# Reading the interface between an antibody and a cupin

The target is a cupin from Croceicoccus, possibly one domain of a larger protein.

Target sequence: MVVVSESDVMVREPPPHGAIGMSTAYRISDAAPQPRTMEFRRRVLDVGAAIGEHPISHDEVYYVTAGEGVVISDGVEAALKPGMAAYLYEGAVVGMRQTGDAPLSIIIAYPVAAK

Starting antibody Fv: VH: QVHLVQSGAEVKKPGASVKVSCKASGYTSTDYTMHWVRQAPGQRLEWMGWIYPEYGVARYSQKFQDRVTITRDTSASTAYMELSSLRSEDTAVYYCALRLFGFGSPKSIIWGQGTMVTVSS VL: DIVMTQSPDSLAVSLGERATINCKSSQNLLTSFYGKNYLAWYQQKPGQPPKLLFYWASTRASGVPDRFSGSGSGTDFTLTISSLQAEDVAVYYCHQYKGRRWTFGGGTKVEIK

All structures and binding changes here come from a prediction model and its score, with nothing measured in the lab. Numbering is sequential along each chain, and antibody residues are called heavy or light.

In the starting design, heavy Phe103 lies against the target's Gly18–Ile20 loop, and heavy Phe101 covers target Glu53, Pro55 and Val93. Light Phe33 rests on target strands around Ile72 and Arg97. Light Tyr34 and Tyr38 both hydrogen-bond to target Glu53, while light Arg100 forms a salt bridge with target Asp74. Each variant is built on the best design so far and compared with it.

## Heavy CDR2 and the light-chain loops

What happens when heavy Tyr52Phe is paired with light Ser32Asn?

Prediction: Binding is essentially unchanged, and the starting design stays. Phe52 packs on target Pro55 as tyrosine did. Asn32 keeps the backbone hydrogen bond to target Glu77 but loses serine's side-chain bond. Neither hydroxyl appears essential.

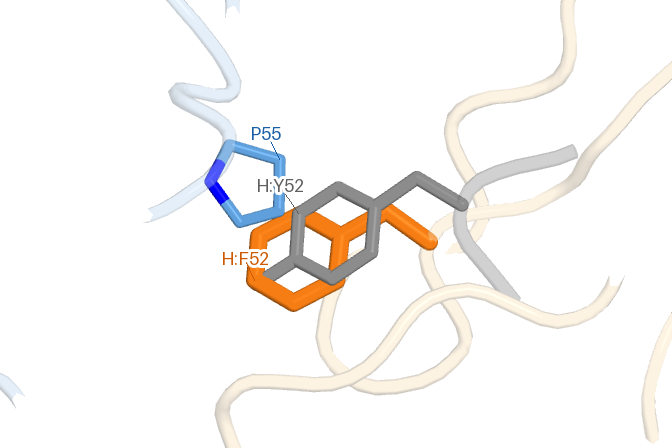
Heavy Tyr52Phe beside target Pro55, with the old side chain gray, the new one orange and target residues blue. Only one of the repeated predictions is pictured each time, with dashes for its possible hydrogen bonds; some don't hold up in repeat predictions, and the text doesn't count them.

Does light Gly99Ser make a difference?

Prediction: The score hardly moves, so glycine stays. It only grazed target Asp74 and Gly75, and serine finds no lasting contact.

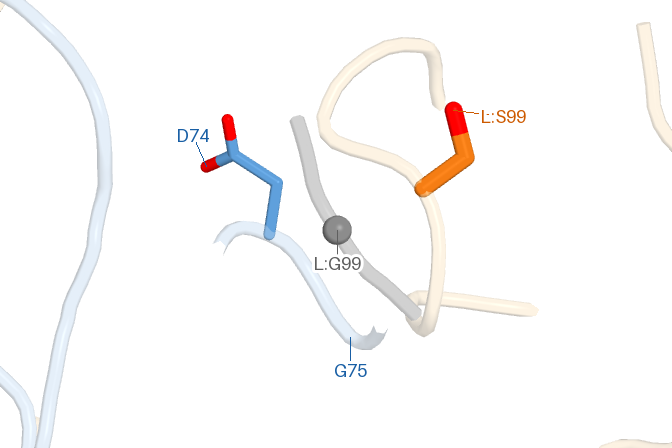
Light Gly99Ser near target Asp74 and Gly75.

## Heavy CDR3 and its light-chain neighbours

How does heavy Tyr52Phe fare alongside heavy Phe103Trp?

Prediction: The variant is level by the score and is not kept. Phe52 again meets target Pro55. Trp103 preserves the backbone hydrogen bond to target Gly18 and the packing on Ala19 and Ile20, but no longer packs on Gly18, Ala50 or Gly52. The larger ring seems tolerated without fitting better.

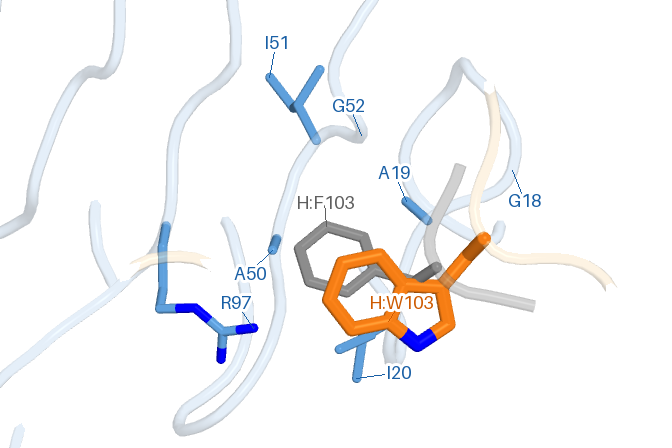
Heavy Phe103Trp with target Gly18, Ala19, Ile20, Ala50 and Gly52.

What about heavy Gly102Leu with light Tyr34Phe?

Prediction: The pair is expected to weaken binding and is dropped. Leu102 merely brushes target Gly18, adding little to glycine's faint contacts. Phe34 cannot make tyrosine's hydrogen bond to target Glu53 and now only skims that residue and Ile20. Either mutation could be responsible.

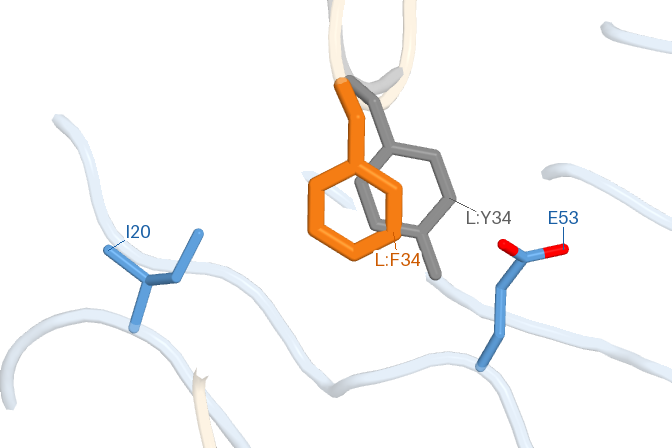
Light Tyr34Phe near target Ile20 and Glu53.

What follows from heavy Phe103Asn plus light Lys98Asp?

Prediction: This variant is far inferior by the score and is discarded. The model cannot place it reliably, so its contacts are unknown. Asparagine may be too small and polar to replace a ring against target Ala19, Ile20 and Ala50. Alternatively, Asp98 may be repelled by target Asp74, next to the Gly75 that lysine touched.

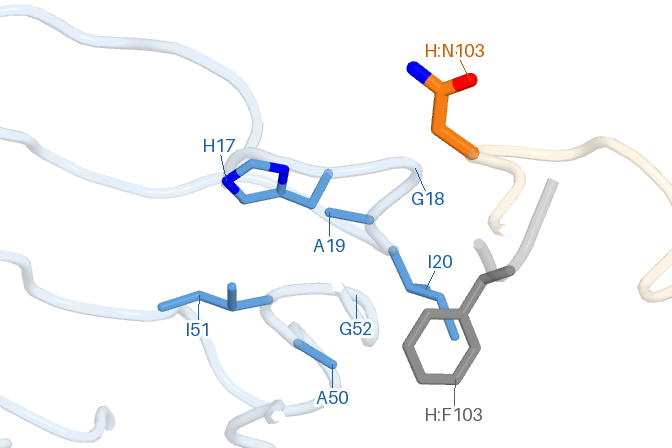
Heavy Phe103Asn laid onto the earlier design's pose, near target Gly18, Ala19, Ile20 and Ala50.

## Around target Glu53 and Pro55

What does light Tyr34Ala do on its own?

Prediction: It is predicted to strengthen binding and is carried forward. Tyrosine packed on target Glu53 and hydrogen-bonded to it, whereas alanine makes no steady contact. Nearby, light Thr31 trades its hydrogen bond to target Glu77 for packing on Ile72 and Glu77. Perhaps removing the ring lets the loop settle differently, something phenylalanine would not offer. A hydrogen bond alone does not show that a residue helps.

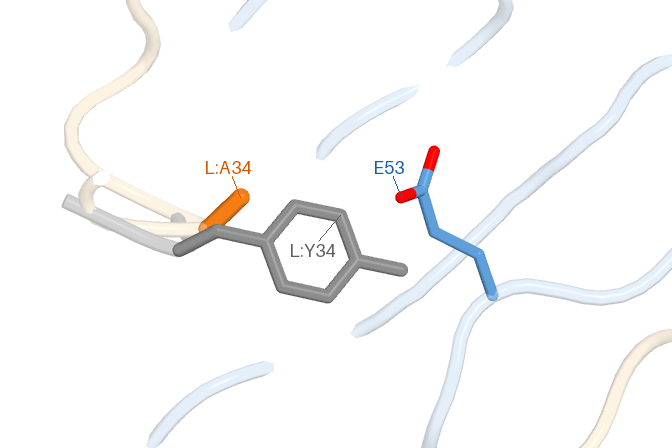
Light Tyr34Ala beside target Glu53.

Next, how do heavy Tyr52Asp and heavy Val57Ile perform together?

Prediction: They are superior by the score, and both join the best design so far. Asp52 still packs on target Pro55, and Ile57, like valine, on target Ser57 and Glu90. Elsewhere, light Phe33 gains packing on target Gly52. Such similar contacts do not explain the gain or assign it to either mutation.

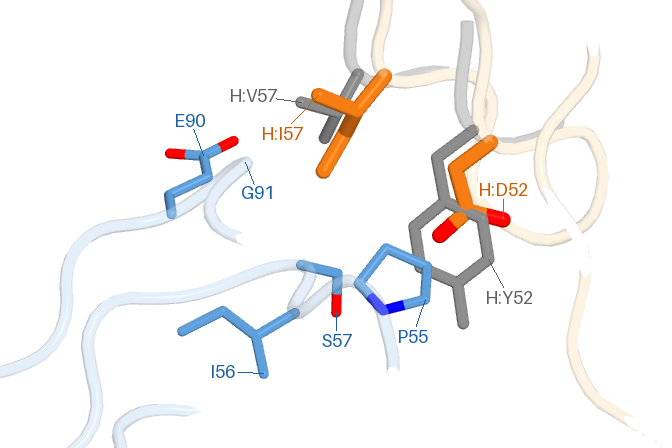
Heavy Tyr52Asp and Val57Ile with target Pro55, Ser57 and Glu90.

## Heavy CDR3 and the target's strands

What is the effect of heavy Phe101Leu with light Phe33Val?

Prediction: Modelled binding is much weaker, and the pair is set aside. Leu101 retains packing on target Glu53, Pro55 and Val93 and adds His54. Val33 keeps its backbone hydrogen bonds to target Glu77 and Arg97 and packs on Val70, Ile72 and Arg97. However, it loses the ring's reach to Gly52, Glu53, Gly95 and Met96.

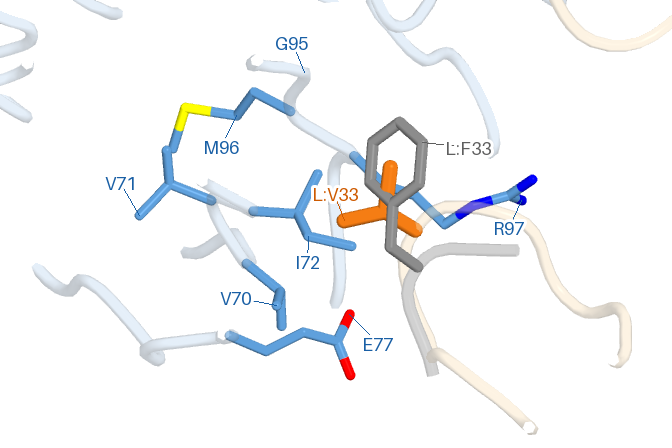
Light Phe33Val among target Val70, Ile72, Glu77, Gly95, Met96 and Arg97.

And heavy Phe101Leu alone?

Prediction: It scores about the same as the best design so far, which stands. Leucine packs on target Glu53 and Val93 and exchanges Pro55 for His54. This points to light Phe33Val as the source of the previous loss, probably because valine covers too little of the strands.

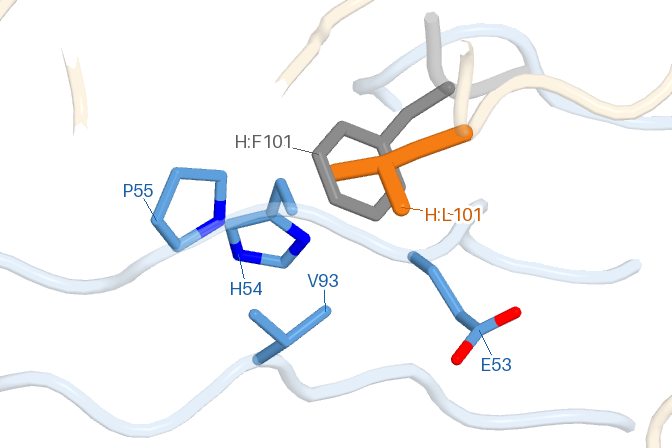
Heavy Phe101Leu with target Glu53, His54, Pro55 and Val93.

Where do heavy Ile57Val and light Phe33Lys lead?

Prediction: The variant is markedly inferior by the score and goes no further. No dependable binding pose emerges. Valine at heavy 57 reached target Ser57 and Glu90 in earlier designs, so suspicion falls on Lys33, which swaps a broad ring for a positive charge near target Arg97. The pairing leaves that unproven.

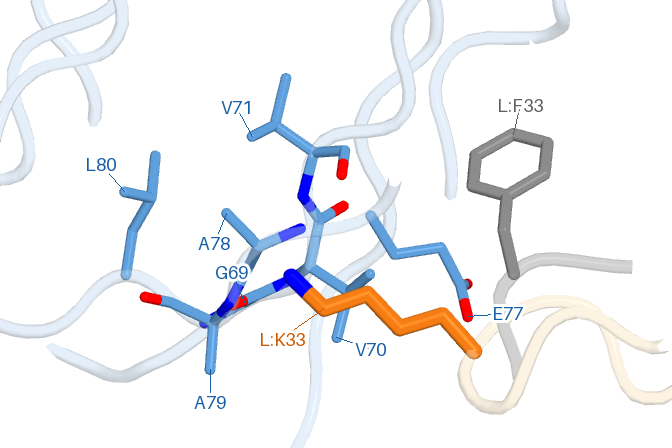
Light Phe33Lys laid onto the earlier design's pose, near target Val70, Val71 and Glu77.

## The rim of the interface

What do heavy Tyr55Lys and light Gly35Gln bring?

Prediction: Together they are predicted to strengthen binding, and both are adopted. Lys55 packs on target Ser57 as tyrosine did. Gln35 reaches target Arg97, where glycine had no stable contact. Heavy Arg99 also gains a salt bridge to target Glu53, while light Ser32 loses its side-chain bond to target Glu77. Glutamine's reach may help, as might added positive charge on this acidic face, but the mutations cannot be separated.

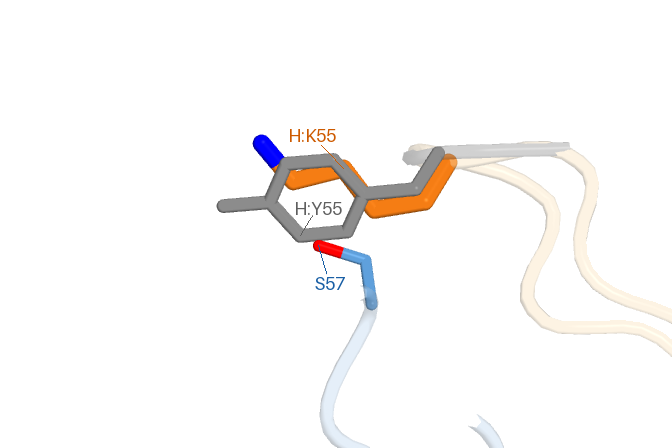
Heavy Tyr55Lys beside target Ser57.

Do heavy Lys55His and light Arg100His shift the balance?

Prediction: Computed binding holds steady, and neither is retained. His55 still meets target Ser57. His100 packs on target Asp74 without arginine's salt bridge, and the bridge from heavy Arg99 to target Glu53 also disappears. Neither charge pair seems decisive.

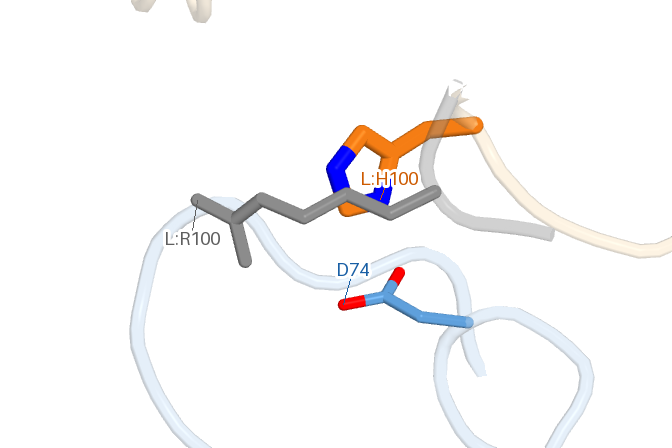
Light Arg100His beside target Asp74.

What if light Ala34Tyr and light Gln35Gly restore the original loop?

Prediction: The reversal is expected to weaken binding greatly, so Ala34 and Gln35 remain. Tyr34 regains its hydrogen bond to target Glu53, and light Thr31 and Ser32 regain theirs to target Glu77. But packing is lost from light 35 on target Arg97, light Thr31 on target Ile72 and Glu77, and light Phe33 on target Gly52. This loop appears to gain more from close fit than from extra hydrogen bonds.

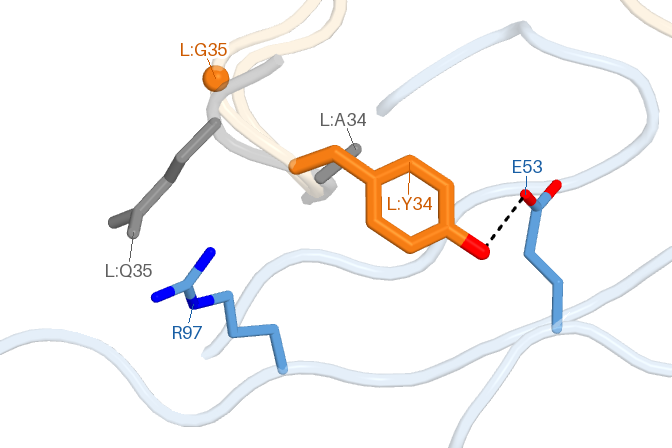
Light Ala34Tyr and Gln35Gly with target Glu53 and Arg97.

## Back to the centre

Does heavy Phe101Leu behave differently in this newer background?

Prediction: It is again level by the score, and phenylalanine stays. Leucine once more holds target Glu53 and Val93 while trading Pro55 for His54, suggesting that an aromatic ring is optional here.

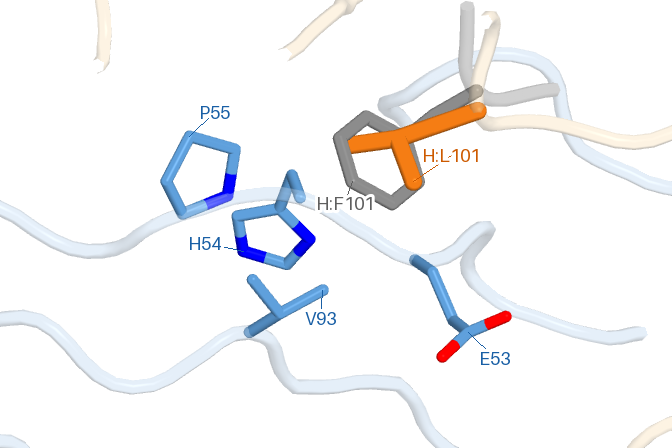
Heavy Phe101Leu against target Glu53, His54, Pro55 and Val93.

How does the design respond to heavy Phe103Gln with light Phe33Asn?

Prediction: It becomes far inferior by the score, and both mutations are abandoned. The model finds no trustworthy arrangement. Polar amides probably cannot replace the rings on target Ala19 and Ile20 and on target Ile72 and Met96, though each mutation's share is unknown.

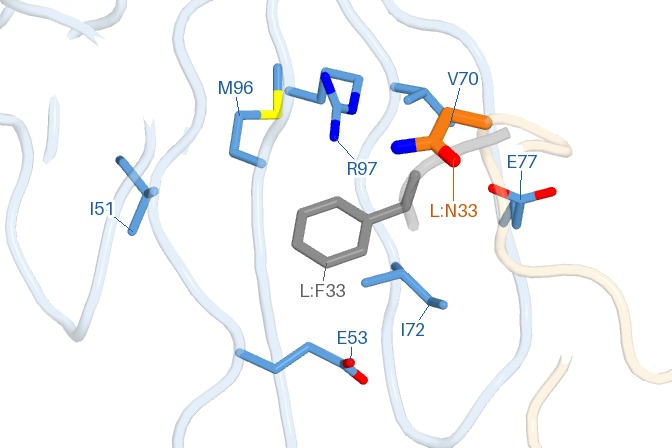
Light Phe33Asn laid onto the earlier design's pose, near target Glu53, Ile72, Met96 and Arg97.

What comes of heavy Tyr32Lys with heavy Phe103Tyr?

Prediction: Expected binding is about the same, so nothing is carried forward. Either residue at heavy 32 only grazes target Pro55. Like tryptophan, Tyr103 keeps the backbone bond to target Gly18 and the packing on Ala19 and Ile20, while giving up Ala50 and Gly52.

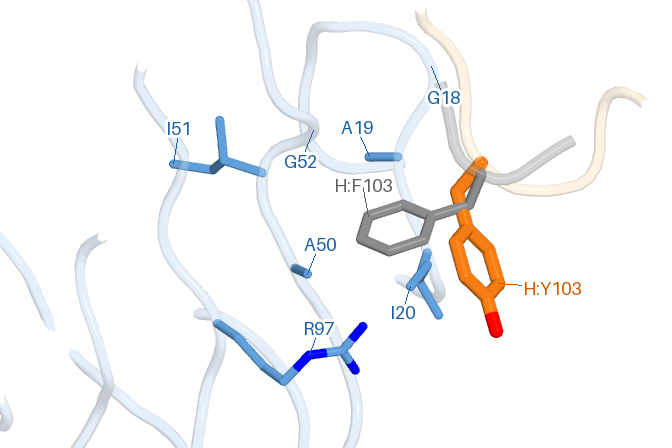
Heavy Phe103Tyr with target Gly18, Ala19, Ile20, Ala50 and Gly52.

And heavy Arg99Lys with heavy Phe101Tyr?

Prediction: The score shows no real difference, and the best design so far stands. Lys99 loses arginine's salt bridge to target Glu53, while Tyr101 matches phenylalanine's packing on target Glu53, Pro55 and Val93. Heavy Lys55 gains a hydrogen bond to the backbone of target Pro55. Again, the salt bridge looks dispensable.

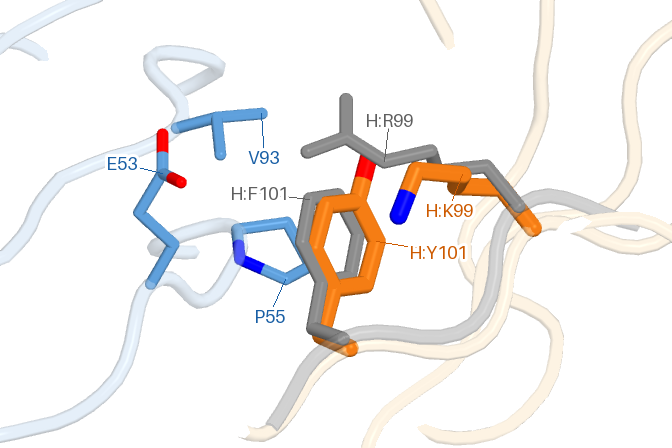
Heavy Arg99Lys and Phe101Tyr with target Glu53, Pro55 and Val93.

## What this target wants

The overall best design carries heavy Tyr52Asp, Tyr55Lys and Val57Ile with light Tyr34Ala and Gly35Gln. Its interface is modelled with confidence, and it is far superior to the start by the score.

Final design: VH: QVHLVQSGAEVKKPGASVKVSCKASGYTSTDYTMHWVRQAPGQRLEWMGWIDPEKGIARYSQKFQDRVTITRDTSASTAYMELSSLRSEDTAVYYCALRLFGFGSPKSIIWGQGTMVTVSS VL: DIVMTQSPDSLAVSLGERATINCKSSQNLLTSFAQKNYLAWYQQKPGQPPKLLFYWASTRASGVPDRFSGSGSGTDFTLTISSLQAEDVAVYYCHQYKGRRWTFGGGTKVEIK

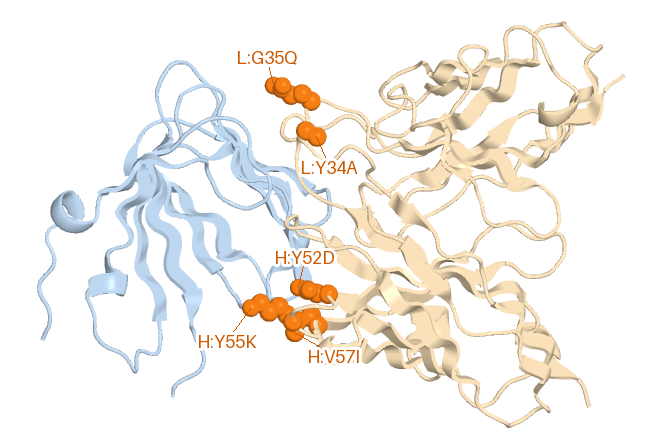
The final complex, with the target pale blue, the binder pale orange and side chains that differ from the start as orange spheres.

The predictions favor two aromatic anchors. Light 33 is best left as phenylalanine, spread across target Ile72, Gly95, Met96 and Arg97. Heavy 103 accepts phenylalanine, tyrosine or tryptophan against the target's Gly18–Ile20 loop, although the evidence against polar replacements comes only from paired mutations. Between them, heavy 101 accepts leucine or an aromatic side chain over target Glu53 and Val93.

Around these anchors, the predictions favor a small alanine at light 34, glutamine at light 35 together with lysine at heavy 55, and aspartate at heavy 52 together with isoleucine at heavy 57. The salt bridges to target Glu53 and Asp74 appear negotiable. Avoid shrinking either anchor, replacing its ring with an amide or a charge, or adding bulk at light 34 just to gain a hydrogen bond.